The surface covered by the binder was made up of several short strands, the neighboring loops and a small stretch of helix on a Rieske (2Fe-2S) domain protein from Actinomycetes. It combined exposed hydrophobic side chains with acidic and other polar groups. The binder was a helical miniprotein of 75 residues. All structures and effects on binding described here were computed with a model, and none was measured.

Target sequence: MTASTTTTHAVCPASELPFGEGRTYVVDGQQVALFRHRSGRVSAVQAACPHAGGPLADGQVDEGVVVCPLHLNAFDLRTGESTTGQDPIAVHPCSVGDDGVVSVVL

Starting binder sequence: MTAREYRELIARRARERAEMFERRGNRRLSENMRAILAFAEEGINERTAERFAREVPRTVARVMRIRLDQVRRLQ

In the starting complex, helix 1 of the binder ran from the target's L70–N73 segment to its strand residues V67, V65 and D62, while helix 2 lay against target Q60. Each variant was built from and compared with the incumbent, the best design up to that point.

## F21H

Binder F21, on helix 1, rested against target V67 and was replaced by histidine. The edit was predicted to be very harmful. The variant could not be placed reliably on the target, so its contacts were unknown, but a smaller, more polar ring probably made a poor partner for valine.

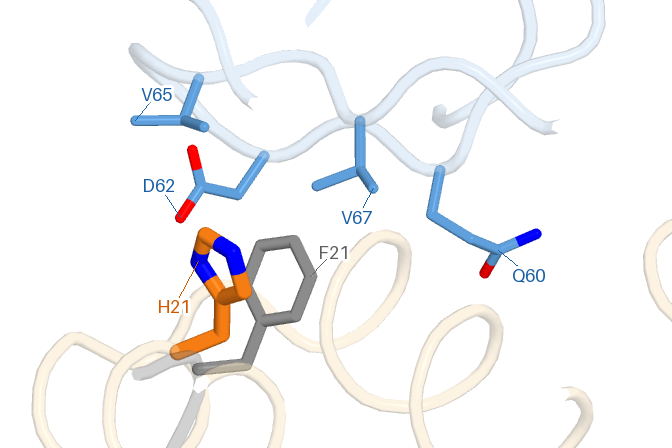
F21H is overlaid on the incumbent's pose near target Q60, D62, V65 and V67, with the old side chain gray, the new one orange and target residues blue. The close-ups each come from a single predicted structure, whose polar contacts are dashed; the text goes by what most predictions agree on, which may be fewer bonds.

## F21H and R24K

This variant paired F21H, opposite target V67, with R24K, one helical turn further on. Binder R24 had formed a salt bridge with target D62 and touched target V65. Together the edits were expected to reduce affinity greatly. No dependable binding mode emerged, and since F21H alone had caused a large loss, the effect of lysine could not be judged.

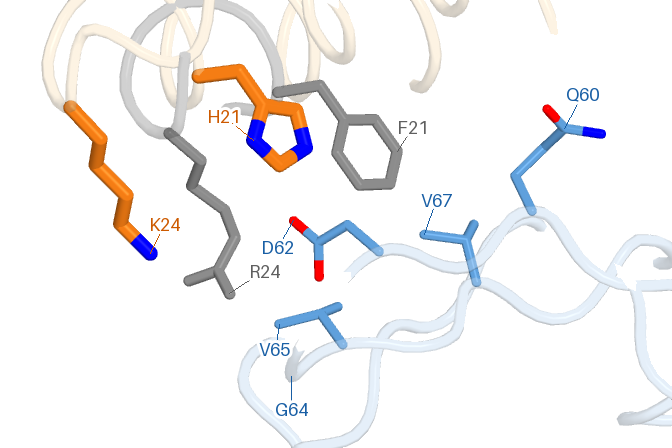
F21H and R24K are superimposed on the incumbent's pose beside target D62, V65 and V67.

## R24A

Alanine removed both the charge that binder R24 offered target D62 and the long chain it laid against target V65. The change was computed to be unfavorable. The variant's position was uncertain, although losing the salt bridge and its accompanying packing was a plausible cause.

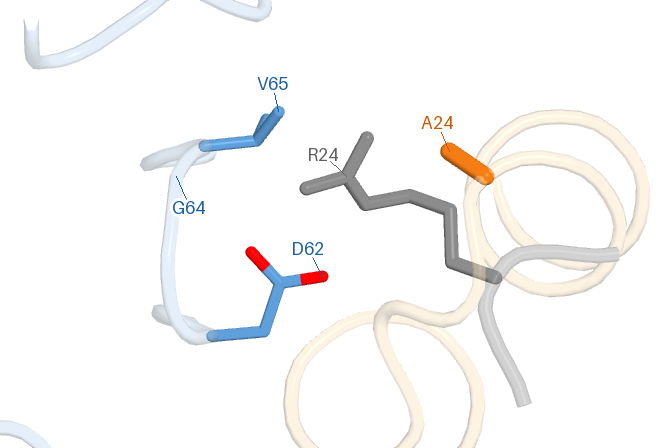
R24A is shown in the incumbent's pose with target D62, G64 and V65.

## F21Q

Glutamine took the place of the binder's F21 ring over target V67. A large reduction in affinity was expected. The modelled complex was too uncertain to assign contacts, but a flexible amide presumably could not supply the broad nonpolar face of phenylalanine.

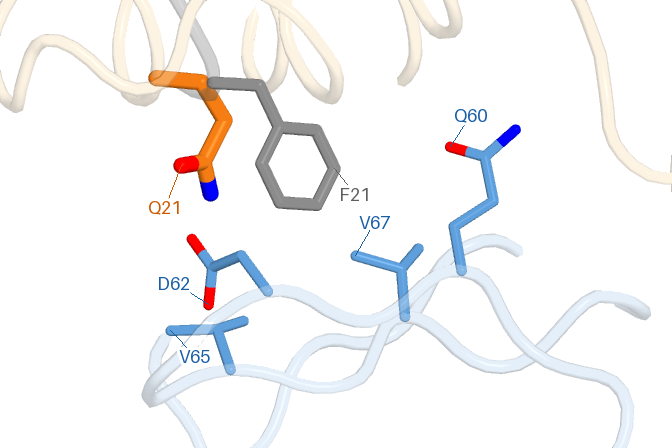
F21Q is shown with target Q60, D62, V65 and V67.

## F21N

The same contact with target V67 was altered by changing binder F21 to asparagine. This edit was computed to be strongly unfavorable. No arrangement of the two chains was convincing, and the short, polar side chain seemed ill suited to covering a hydrophobic patch.

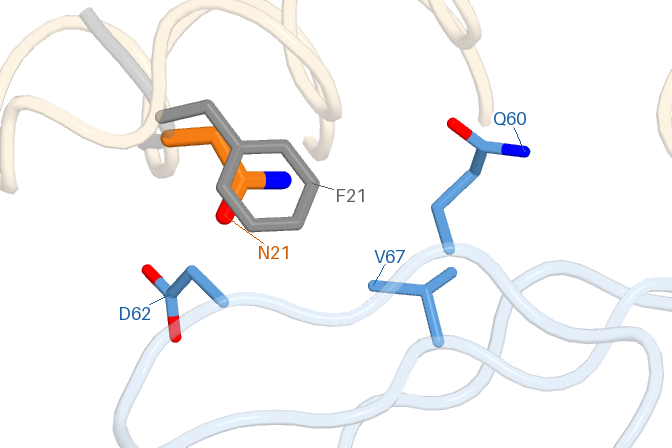
F21N is laid onto the incumbent's pose near target Q60, D62 and V67.

## R24I

Binder R24, the partner of target D62 and V65, became isoleucine, which is branched and uncharged. The substitution was predicted to be harmful, and it left the binding geometry unresolved. Taken with R24A, it suggested that nonpolar bulk could not replace a long, positively charged side chain here.

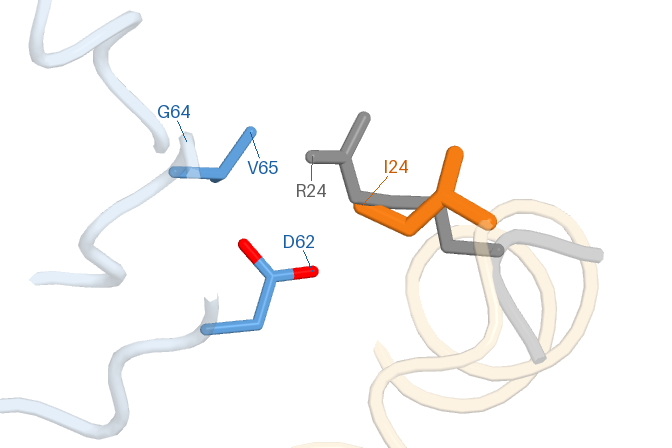
R24I is overlaid on the incumbent's pose with target D62, G64 and V65.

## P57Q

Binder P57, in the loop before helix 4, lay against target Q60 and was changed to glutamine. The edit was expected to reduce affinity. No trustworthy contacts were available to explain this, though the rigidity of proline may have helped position the following helix. The starting design remained the incumbent.

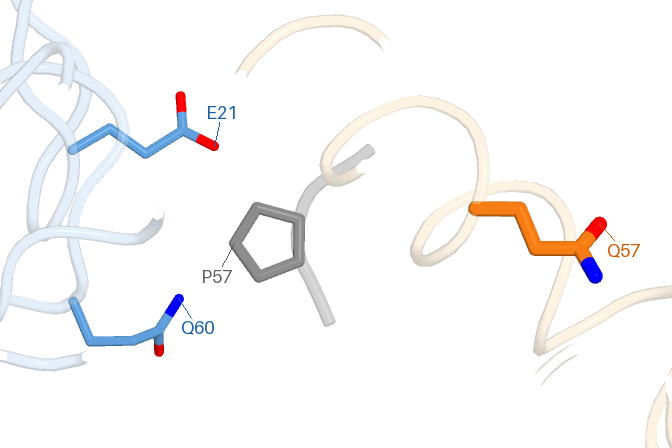
P57Q is superimposed on the incumbent's pose near target E21 and Q60.

## L9E and R13N

Two edits, L9E and R13N, were made together on helix 1. Binder L9 had only grazed target H71, whereas binder R13 had touched target L72 and hydrogen-bonded to the target's N73 and H71 backbone. The pair was predicted to be helpful, and both edits were carried forward.

Binder E9 stayed peripheral, and N13 kept the backbone bond and the contact with target L72 while losing the bond to target N73. Elsewhere, target Q60 gained a hydrogen bond from binder T59 and lost its packing with binder N32, and binder R28 was no longer near the like-charged target R38. A shorter side chain may have held the same backbone bond at less cost in flexibility, but neither edit could be credited separately.

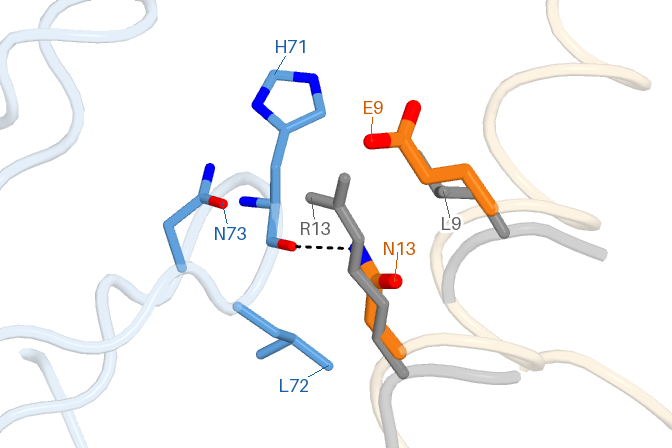
L9E and R13N are shown with target H71, L72 and N73.

## F21K

In the new incumbent, binder F21 still covered target V67, and it was exchanged for lysine. Affinity was expected to fall sharply. The variant had no well-defined placement. Like histidine, glutamine and asparagine, lysine brought polarity to a site that appeared to need a hydrophobic group.

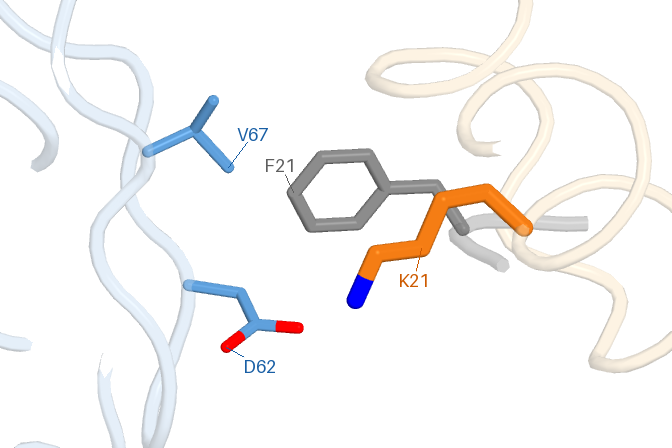
F21K is laid onto the incumbent's pose beside target D62 and V67.

## Q70R

On helix 4, binder Q70 leaned on target L70 and was replaced by arginine. The edit was computed to be favorable, and the variant became the incumbent. The arginine made only glancing contact with target H71, so direct contacts did not explain the gain.

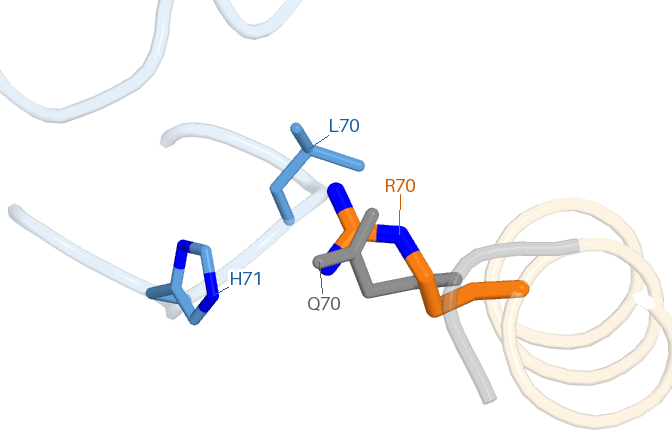
Binder edit Q70R is shown with target L70 and H71.

## L37Y

Binder L37, a helix 2 residue with no persistent target contact, was changed to tyrosine. The edit was predicted to be harmless but brought no gain, and it was not kept. Tyrosine also stayed clear of the target, which probably explained the tolerance.

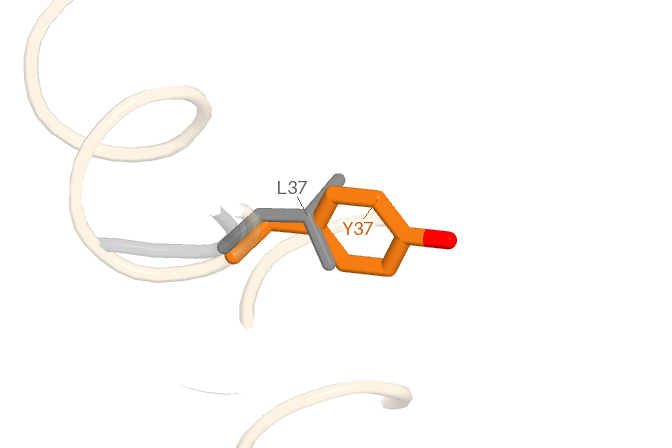
L37Y is shown with no target residue close enough to be drawn.

## M33Y

Binder M33 reached from helix 2 to target Q60, V67 and L72 in the incumbent. Its replacement by tyrosine was computed to be unfavorable. The ring met the same target residues, but other contacts shifted: binder Y6 and I10 gained packing with target H71 and L72, respectively, while binder R24 and I36 lost theirs with target T83 and L72. A rigid, bulkier ring may have fitted this space less well than flexible methionine.

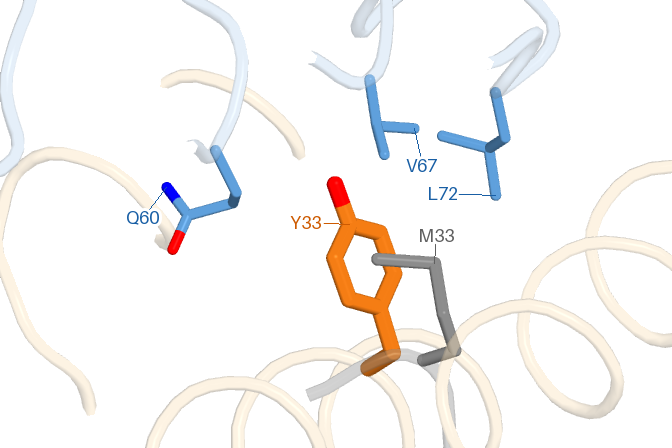
M33Y is shown among target Q60, V67 and L72.

## L29H

Histidine was substituted for binder L29, which sat on helix 2 against target D62. The prediction was that this edit would be very harmful. Histidine instead contacted target Q60 and V61 and hydrogen-bonded to the latter's backbone. On helix 1, binder Y6, R17 and M20 gained contacts, but F21 lost its packing with target V65, and R17 and R24 lost theirs with target T84 and T83. The new bond apparently did not repay the cost of this rearrangement or of enclosing a polar ring.

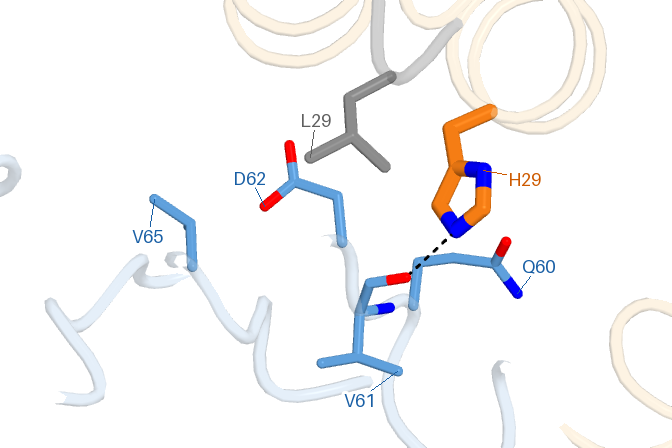
L29H is shown with target Q60, V61, D62 and V65.

## R67I

Binder R67, on helix 4, hydrogen-bonded to the backbone of target P69 and lay across target L70 and L72. Changing it to isoleucine was expected to enhance affinity greatly, and the edit was carried forward.

The isoleucine itself only brushed target P69. Binder Y6, however, now packed against target L70 and H71, while binder R24 and M33 lost their packing with target T83 and L72, respectively. The benefit may therefore have been indirect, with removal of a long, charged side chain letting helix 1 settle against this largely nonpolar loop.

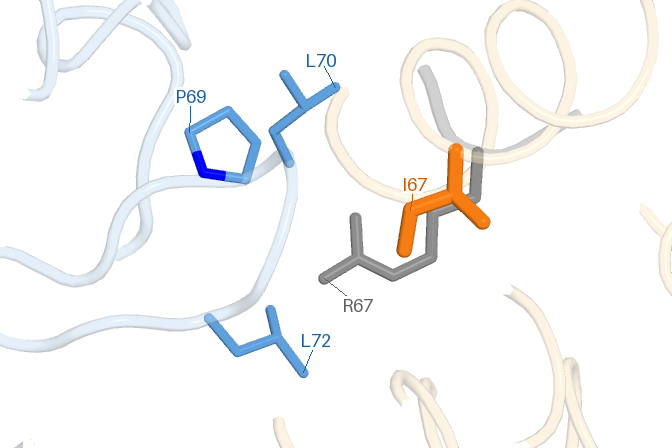
Binder edit R67I is shown with target P69, L70 and L72.

## R24K

By this stage binder R24 no longer formed a salt bridge with target D62 and only skimmed target T83. Lysine in its place was computed to be neutral, leaving the incumbent unchanged. It made the same marginal contact. The tolerance could have reflected either the retained charge and length or the position's diminished role in this complex.

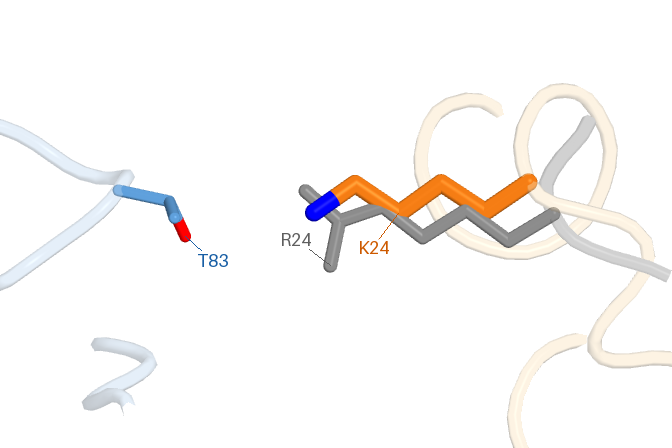
R24K is shown beside target T83.

## E9R and R28Y

E9R reversed a binder charge at the fringe of target H71, and R28Y replaced a helix 2 arginine that hydrogen-bonded to the backbone of target V61. Little change in affinity was expected from the pair, and neither edit was kept. Binder R9 remained marginal, and Y28 lay only loosely against target Q60 and V61. Binder L29 and V63 gained contacts with target V65 and G59, respectively, while binder Y6 lost its packing with target L70. These gains and losses may have cancelled.

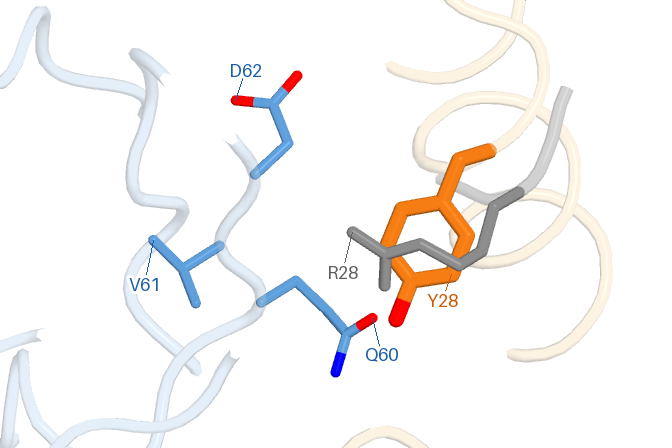
R28Y is shown with target Q60, V61 and D62.

## The resulting design and the target's preferences

The best design overall carried L9E, R13N, R67I and Q70R. Its interface was modelled with confidence, and the edits together were expected to enhance affinity greatly over the starting design.

Final binder sequence: MTAREYREEIARNARERAEMFERRGNRRLSENMRAILAFAEEGINERTAERFAREVPRTVARVMRIILDRVRRLQ

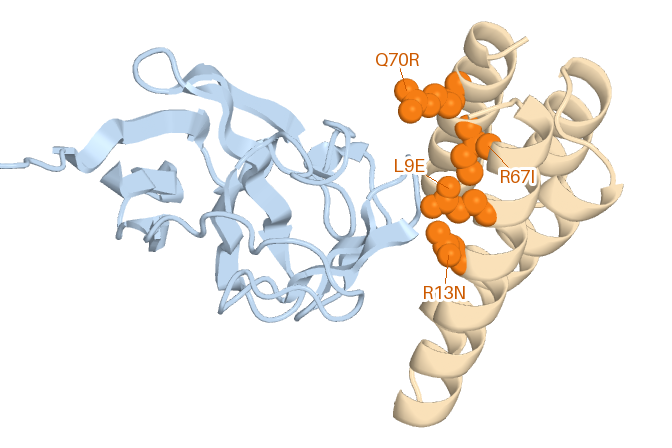
The whole final complex is shown with the target pale blue, the binder pale orange and the side chains that differ from the start as orange spheres.

The predictions favored a binder that covered the target's V65, V67 and L72 with nonpolar side chains. Binder F21 was the clearest requirement, since every polar or charged replacement was strongly unfavorable. Leucine was preferred to histidine at binder position 29, and flexible methionine to tyrosine at 33. Binder I10 and I36 covered target L72, and binder V63 and I66 met target P69, although these positions were not varied.

Polar contacts surrounded this core in the model. Binder Y6, N13 and R17 hydrogen-bonded to the backbone of target L70, H71 and L72, respectively. Binder N32 and T59 bonded to target Q60, binder N26 bonded to target D62, and binder R58 and R62 formed salt bridges with target E21.

Elsewhere on the binder, the predictions favored isoleucine over arginine at 67, arginine over glutamine at 70, and E9 with N13 as a pair. In the starting design they also favored proline at 57 and a long, positive side chain at 24, while position 37, and positions 9 and 28 together, later tolerated change. Above all, they argued against polar groups at binder positions 21 and 29, and against a bulky charge at 67 beside the target's P69–L72 segment, even where such a side chain supplied a hydrogen bond.